# A minibinder against RNA methyltransferase H, mutation by mutation

The target was ribosomal RNA large subunit methyltransferase H from *Lactobacillus gasseri*. Its binding site combined helices bearing aromatic, aliphatic and charged side chains with neighbouring loops and the C-terminal tail.

Target sequence: MNIKIVCVGKLKEKYFKDGIAEYVKRMGRFAKVKIIQVPDEKAPEKLSPAEMEQVKEIEGKRILDKIKDKEYVYVTAIKGKERTSEDFAKELADLTTYGHSDITFVIGGSLGTSNAVNKRADDLISFGKFTMPHQLMRLVLVEQIYRAFMINSGSPYHK

Starting binder, 89 residues: GDDDDLSGDDDDLKQLIKLAKEYDKAGDEEFKKFLKKNGLKSVDDFVKSVKEFAKSPSKDFKLYMKHARKLVDIVLFLASNYYRFKAKQ

Modelled complex:
Amino acid sequence: MNIKIVCVGKLKEKYFKDGIAEYVKRMGRFAKVKIIQVPDEKAPEKLSPAEMEQVKEIEGKRILDKIKDKEYVYVTAIKGKERTSEDFAKELADLTTYGHSDITFVIGGSLGTSNAVNKRADDLISFGKFTMPHQLMRLVLVEQIYRAFMINSGSPYHK
Amino acid sequence: GDDDDLSGDDDDLKQLIKLAKEYDKAGDEEFKKFLKKNGLKSVDDFVKSVKEFAKSPSKDFKLYMKHARKLVDIVLFLASNYYRFKAKQ
């Protein structure tokens, strides 16, 4: 099983860098996990709607360049479907059972994801209606993937 | 920074703390229930937990995971309840 996480932007704080790296290492018994960072597009503090869409399209092309046609793609989005940790664990187990060995998660930039990225998505997933900072969203996603493996293996971690 | 606290203007944990304090100041009943369920007496206990998360060494990953799970659970709570919370404000 191969998991790829395509993220816009860099981690700044050591507690995110080290913690996320250790989760990835600990997941190694379940999956090969790779995190790919693509550059965020620099933009002024205030953007017109057209400028916002341009930033998302530029970042979207960078994201899509890291994704192959045969991958199963989750895109994080506020408008996506919320799951419990138990439901998410079942979905990942089902994907593996039905032959999806390459799974990619996308975390967009501060403005969200482009229409092209959303159209590529096989599933839009939400972690709530609050627009999280990208570093925090990355930790949440990595921890939820790890938790899903722990649930599916019967580990007490999730309790 | 150097003084044991979070640093930077766009620090993700500072934004999370600000949101949690908004819930607390509003007296949100679901947030009070969530804090009690998670063994937290107040939003100040949550802030202490976030600071411990930020200080937790990666070499003691079991300790780090306990703090990280609590942080993720709180984030998911605040995010899931966001529209309900804002509708009341």

All structures and outcomes here were computed, so they are plausible predictions rather than measurements.

The starting binder engaged the site mainly through helix 4, supported by helices 1 and 3. Each step mutated the template, the best design so far, and mutations were carried forward only when the variant replaced it.

## Step 1: Val72→Gln + Tyr82→Glu

Carrying Val72→Gln + Tyr82→Glu, the binder was predicted to bind far worse than the template. Gln72 stayed against target Val140 and Glu143, hydrogen-bonding to the latter, while Glu82 kept target Phe130 but lost Lys129. The salt bridge from binder Asp73 to target Arg147 also disappeared. Polar groups probably suited these partly hydrophobic surfaces poorly, though neither mutation could be blamed alone.

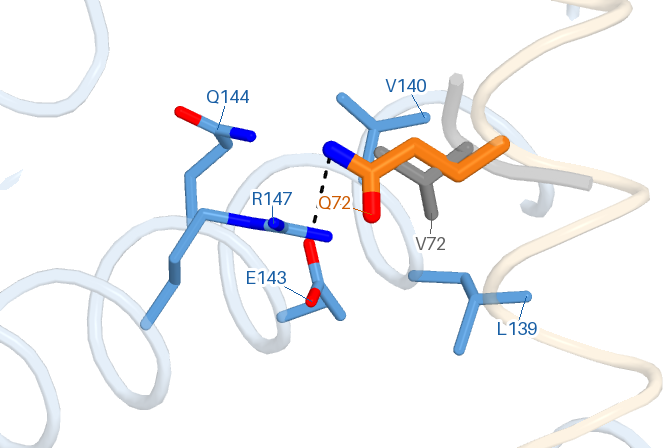
Val72→Gln, with the old side chain gray, the new one orange, and target residues including Val140 and Glu143 blue. In every panel, a dashed line is a polar contact in that particular model; the discussion ignores those that don't recur across predictions.

## Step 2: Asp10→Ser

For Asp10→Ser, the modelled consequence was that binding held about level. The loop aspartate had no stable partner, whereas serine hydrogen-bonded to target Glu13 and, through its backbone, to Tyr15. These additions brought no evident advantage, and the template stood.

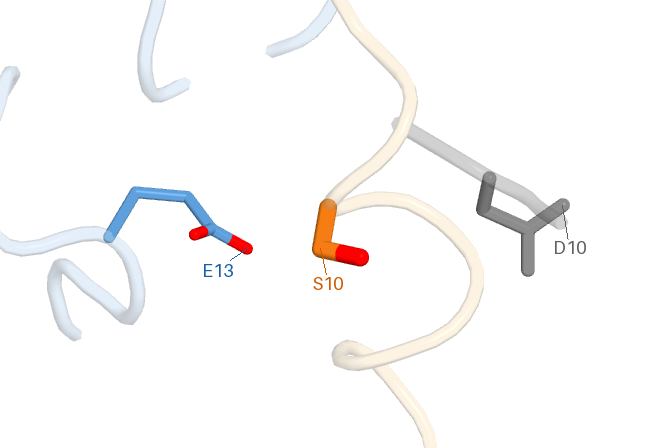
Asp10→Ser beside target Glu13, with the old binder superposed on the new pose.

## Step 3: Ser58→Lys

The outcome of Ser58→Lys was a slight improvement in predicted binding. Serine had only grazed target Asp18, while the longer lysine rested against it. Charge complementarity may have helped, although no salt bridge appeared. This variant became the template.

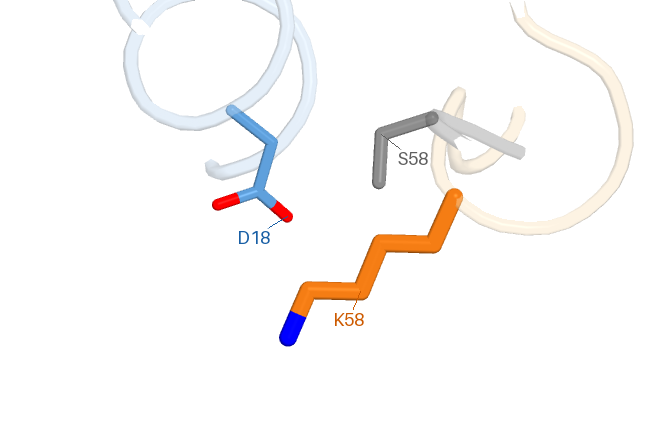
Ser58→Lys beside target Asp18.

## Step 4: Asp10→Ser + Ala54→Val

As a variant of the template, Asp10→Ser + Ala54→Val was computed to be a slightly stronger binder, and both mutations were kept. In this template's model, Asp10 lay near target Glu13; serine removed that like-charge pairing and made a backbone hydrogen bond to target Tyr15. Val54, on helix 3, met the same tyrosine as alanine had, with a larger nonpolar surface. Step 2 suggested that valine mattered, but it used a different template.

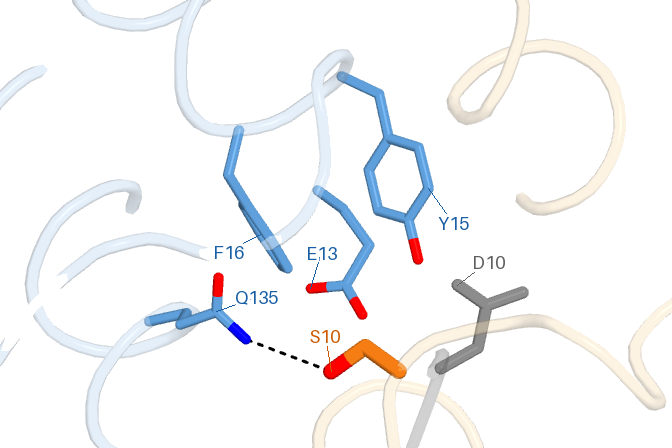
Asp10→Ser with target Glu13, Tyr15, Phe16 and Gln135.

## Step 5: Tyr64→Ala + Leu78→Tyr

With Tyr64→Ala + Leu78→Tyr, the binder was impaired in predicted binding. Tyr64 had lain against target Tyr15 and Gly19 and hydrogen-bonded to the Tyr15 backbone; alanine did none of this. Tyr78 engaged target Phe130 more fully than leucine had. Glycine leaves a helix surface open to a flat ring, so losing Tyr64 was the likelier cost, though it was not tested alone.

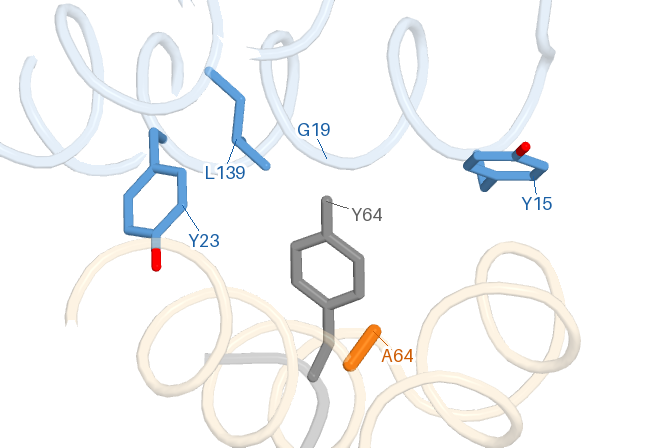
Tyr64→Ala with target Tyr15, Gly19, Tyr23 and Leu139.

## Step 6: Asp9→Leu + Ala79→Ser

Following Asp9→Leu + Ala79→Ser, modelled binding improved slightly, and the pair entered the template. Binder position 9 remained marginal to the interface. Ser79 preserved alanine's main-chain hydrogen bond with target Lys129 and added side-chain bonds to the backbone of Phe127, Lys129 and Phe130. A small hydroxyl suits exposed loop backbone, but removing an acid near target Glu13 may also have contributed.

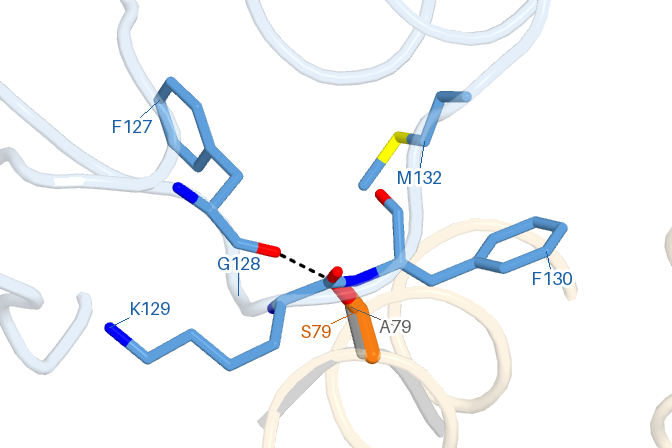
Ala79→Ser with target Phe127, Gly128, Lys129 and Phe130.

## Step 7: Phe61→Pro + Ser80→Gln

The result of Phe61→Pro + Ser80→Gln was essentially no change in predicted binding. Phe61 had spanned target Gly19, Glu22, Tyr23 and Arg26, whereas proline reached only Glu22. Gln80 gave up serine's hydrogen bond to target Glu82. New contacts from binder Ser56 and Pro57 to target Asp18 and Glu22 may have compensated.

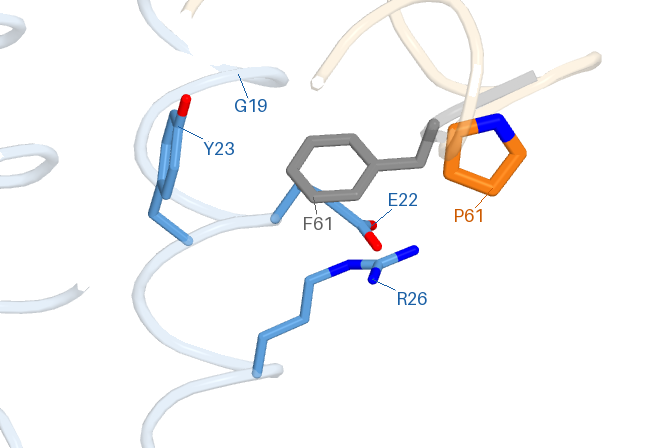
Phe61→Pro with target Gly19, Glu22, Tyr23 and Arg26.

## Step 8: Ser79→Trp

The Ser79→Trp variant was expected to bind about as well as the template. Tryptophan retained the main-chain bond to target Lys129, hydrogen-bonded to the backbone of Phe130 and Thr131, and lay across Phe130, Met132 and Pro133. The added nonpolar contact apparently balanced the loss of serine's fit against target Phe127 and Gly128.

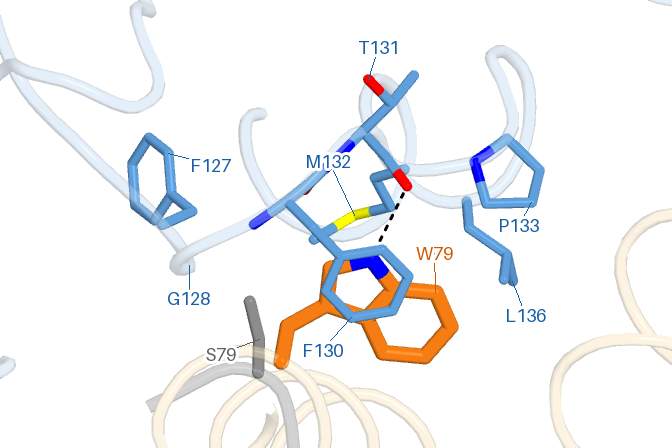
Ser79→Trp with target Phe130, Thr131, Met132 and Pro133.

## Step 9: Phe53→Leu + Ser79→Trp

Bearing Phe53→Leu + Ser79→Trp, the binder was roughly unchanged in computed binding. Phe53 had contacted target Tyr15, Phe16 and Leu139, while leucine merely brushed Tyr15. Trp79 behaved as before. The contacts did not explain why losing the phenyl ring cost so little.

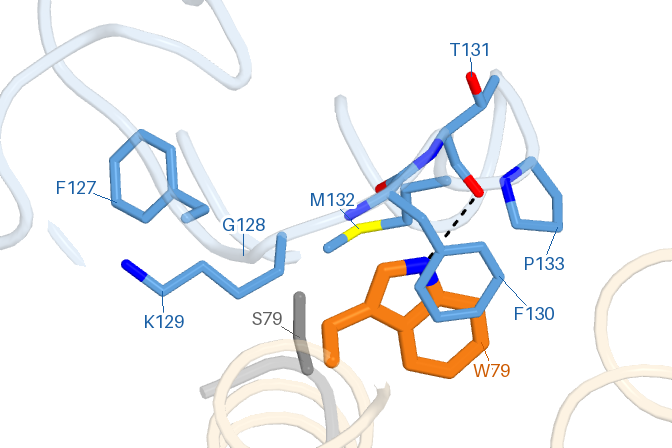
Ser79→Trp with the target loop from Phe127 to Pro133.

## Step 10: Pro57→Ala + Ser80→Gln

For Pro57→Ala + Ser80→Gln, the predicted consequence was slightly better binding, and both were carried forward. Position 57 shifted from target Asp18 and Gly19 to Tyr15, and Gln80 leaned on target Glu82 where serine had hydrogen-bonded. Binder Tyr64 also gained target Tyr23. Alanine may have suited helix 3 better than proline, but its contribution was not isolated.

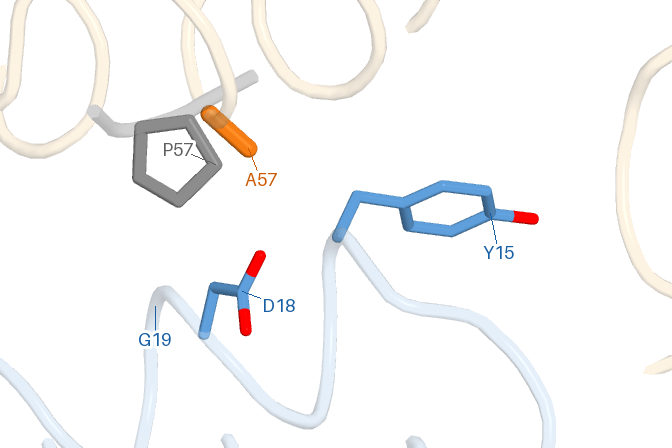
Pro57→Ala with target Tyr15, Asp18 and Gly19.

## Step 11: Ser79→Asp + Gln80→Thr

The outcome of Ser79→Asp + Gln80→Thr was a loss of modelled binding. Asp79 still bonded to the backbone of target Lys129, but no longer to Phe127 or Phe130, and it sat near Glu82. Thr80 scarcely reached that glutamate. Charge repulsion was a plausible cause, alongside the weaker contact at position 80.

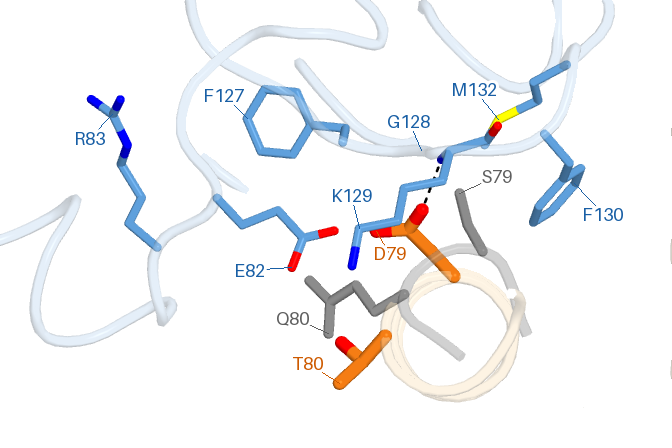
Ser79→Asp + Gln80→Thr with target Glu82, Arg83 and Phe127 through Phe130.

## Step 12: Phe61→Pro + Tyr83→Leu

The Phe61→Pro + Tyr83→Leu variant was predicted to be about as effective a binder as the template. Proline again touched only target Glu22, and Leu83 took over tyrosine's contact with target Lys129. Neither ring seemed essential, and proline was perhaps tolerated because it lay early in helix 4.

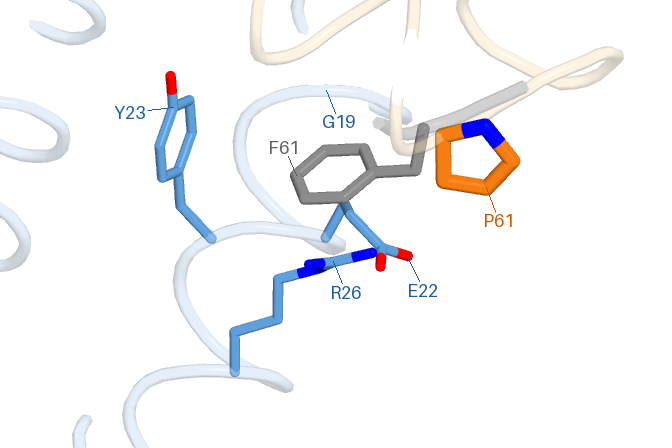
Phe61→Pro opposite target Gly19, Glu22, Tyr23 and Arg26.

## Step 13: Asp12→His + Arg69→Lys

Carrying Asp12→His + Arg69→Lys, the binder was modelled as binding worse. On helix 1, His12 kept target Pro133 but lost Phe16 and the hydrogen bonds to Gln135. Arg69 had bonded to the backbone of target Tyr157 and Lys159; lysine bonded to that of His158 instead, close to the positive Arg147. Disturbing either polar network could have accounted for the decline.

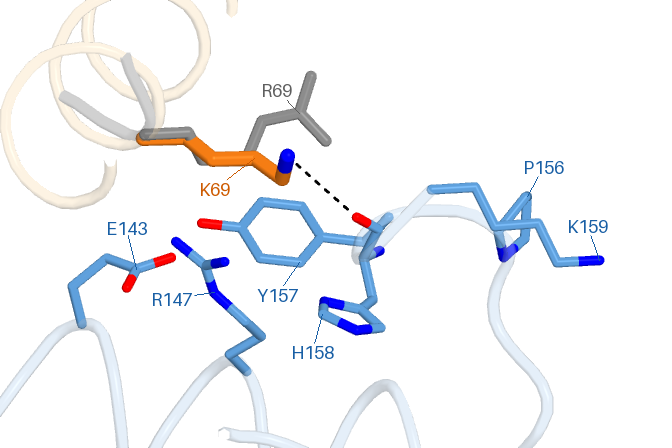
Arg69→Lys with target Arg147, Tyr157, His158 and Lys159.

## Step 14: Gly8→Asp + Met65→Gln

After Gly8→Asp + Met65→Gln, computed binding held about steady. Position 8 only skimmed target Tyr15 either way. Gln65 kept methionine's contacts with target Tyr23 and Tyr157 and now hydrogen-bonded to Tyr146. These tyrosines, offering both rings and hydroxyls, seemed to accept either flexible side chain.

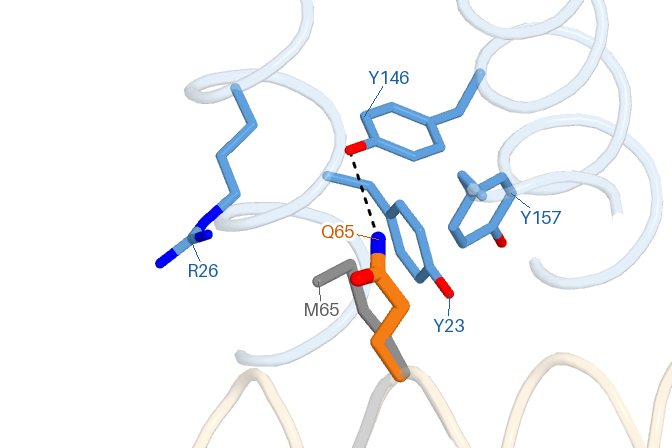
Met65→Gln with target Tyr23, Arg26, Tyr146 and Tyr157.

## Step 15: Ser10→Ala + Gln80→Arg

The effect of Ser10→Ala + Gln80→Arg on predicted binding was negligible. Ala10 lost the hydroxyl's bond to target Tyr15 but kept the backbone one. Arg80 stayed against target Glu82 and bonded to the backbone of Arg83. The changes were presumably either minor or offsetting.

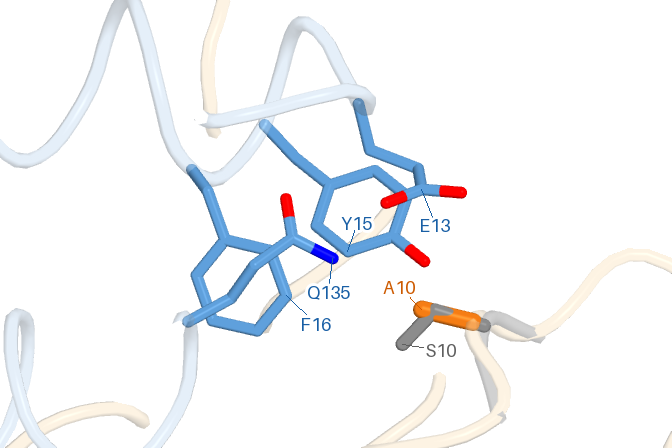
Ser10→Ala with target Glu13, Tyr15, Phe16 and Gln135.

## Step 16: Leu78→Val + Ser79→Ala

As a variant of the template, Leu78→Val + Ser79→Ala was expected to bind about equally well. Neither residue at position 78 held a persistent contact. Ala79 lacked serine's side-chain bonds but paired its main chain with target Lys129 and Phe130, suggesting that the hydroxyl was dispensable.

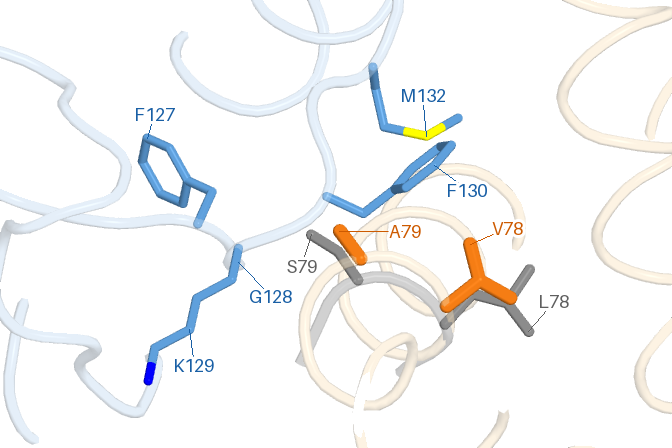
Leu78→Val + Ser79→Ala with target Phe127 through Phe130 and Met132.

## The best design

The template from step 10 finished best, with far better predicted binding than the start. It carried Asp9→Leu + Asp10→Ser + Ala54→Val + Pro57→Ala + Ser58→Lys + Ala79→Ser + Ser80→Gln, and its interface was modelled with confidence.

Final sequence: GDDDDLSGLSDDLKQLIKLAKEYDKAGDEEFKKFLKKNGLKSVDDFVKSVKEFVKSAKKDFKLYMKHARKLVDIVLFLSQNYYRFKAKQ

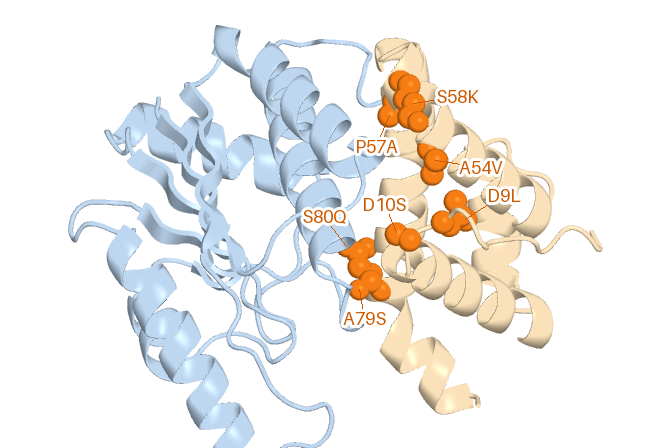
The final complex, with the target pale blue, the binder pale orange, and side chains differing from the start as orange spheres.

## What this target wants

The predictions favored a nonpolar core, with binder Leu16, Val72, Val75 and Leu76 covering target Phe127, Met132, Leu136 and Val140. Flanking it were binder Tyr64, over target Gly19, and binder Tyr82, against target Lys129 and Phe130. Polar anchors completed the interface: binder Asp12 to target Gln135, binder Arg69 to the target's tail backbone, and binder Asp73 to target Arg147.

At the rim, the models leaned toward uncharged binder residues at 9 and 10, small nonpolar ones at 54 and 57 against target Tyr15, and lysine at 58 near target Asp18. Binder position 79 accepted alanine, serine or tryptophan, each preserving main-chain pairing with target Lys129. Binder positions 53, 61, 65 and 83 also tolerated the replacements tried.

The predictions argued against polar replacements at binder positions 72 and 82, truncating Tyr64, an acid at 79, and replacing Asp12 and Arg69. Each warning came from paired mutations, so the blame on any single position remained an inference.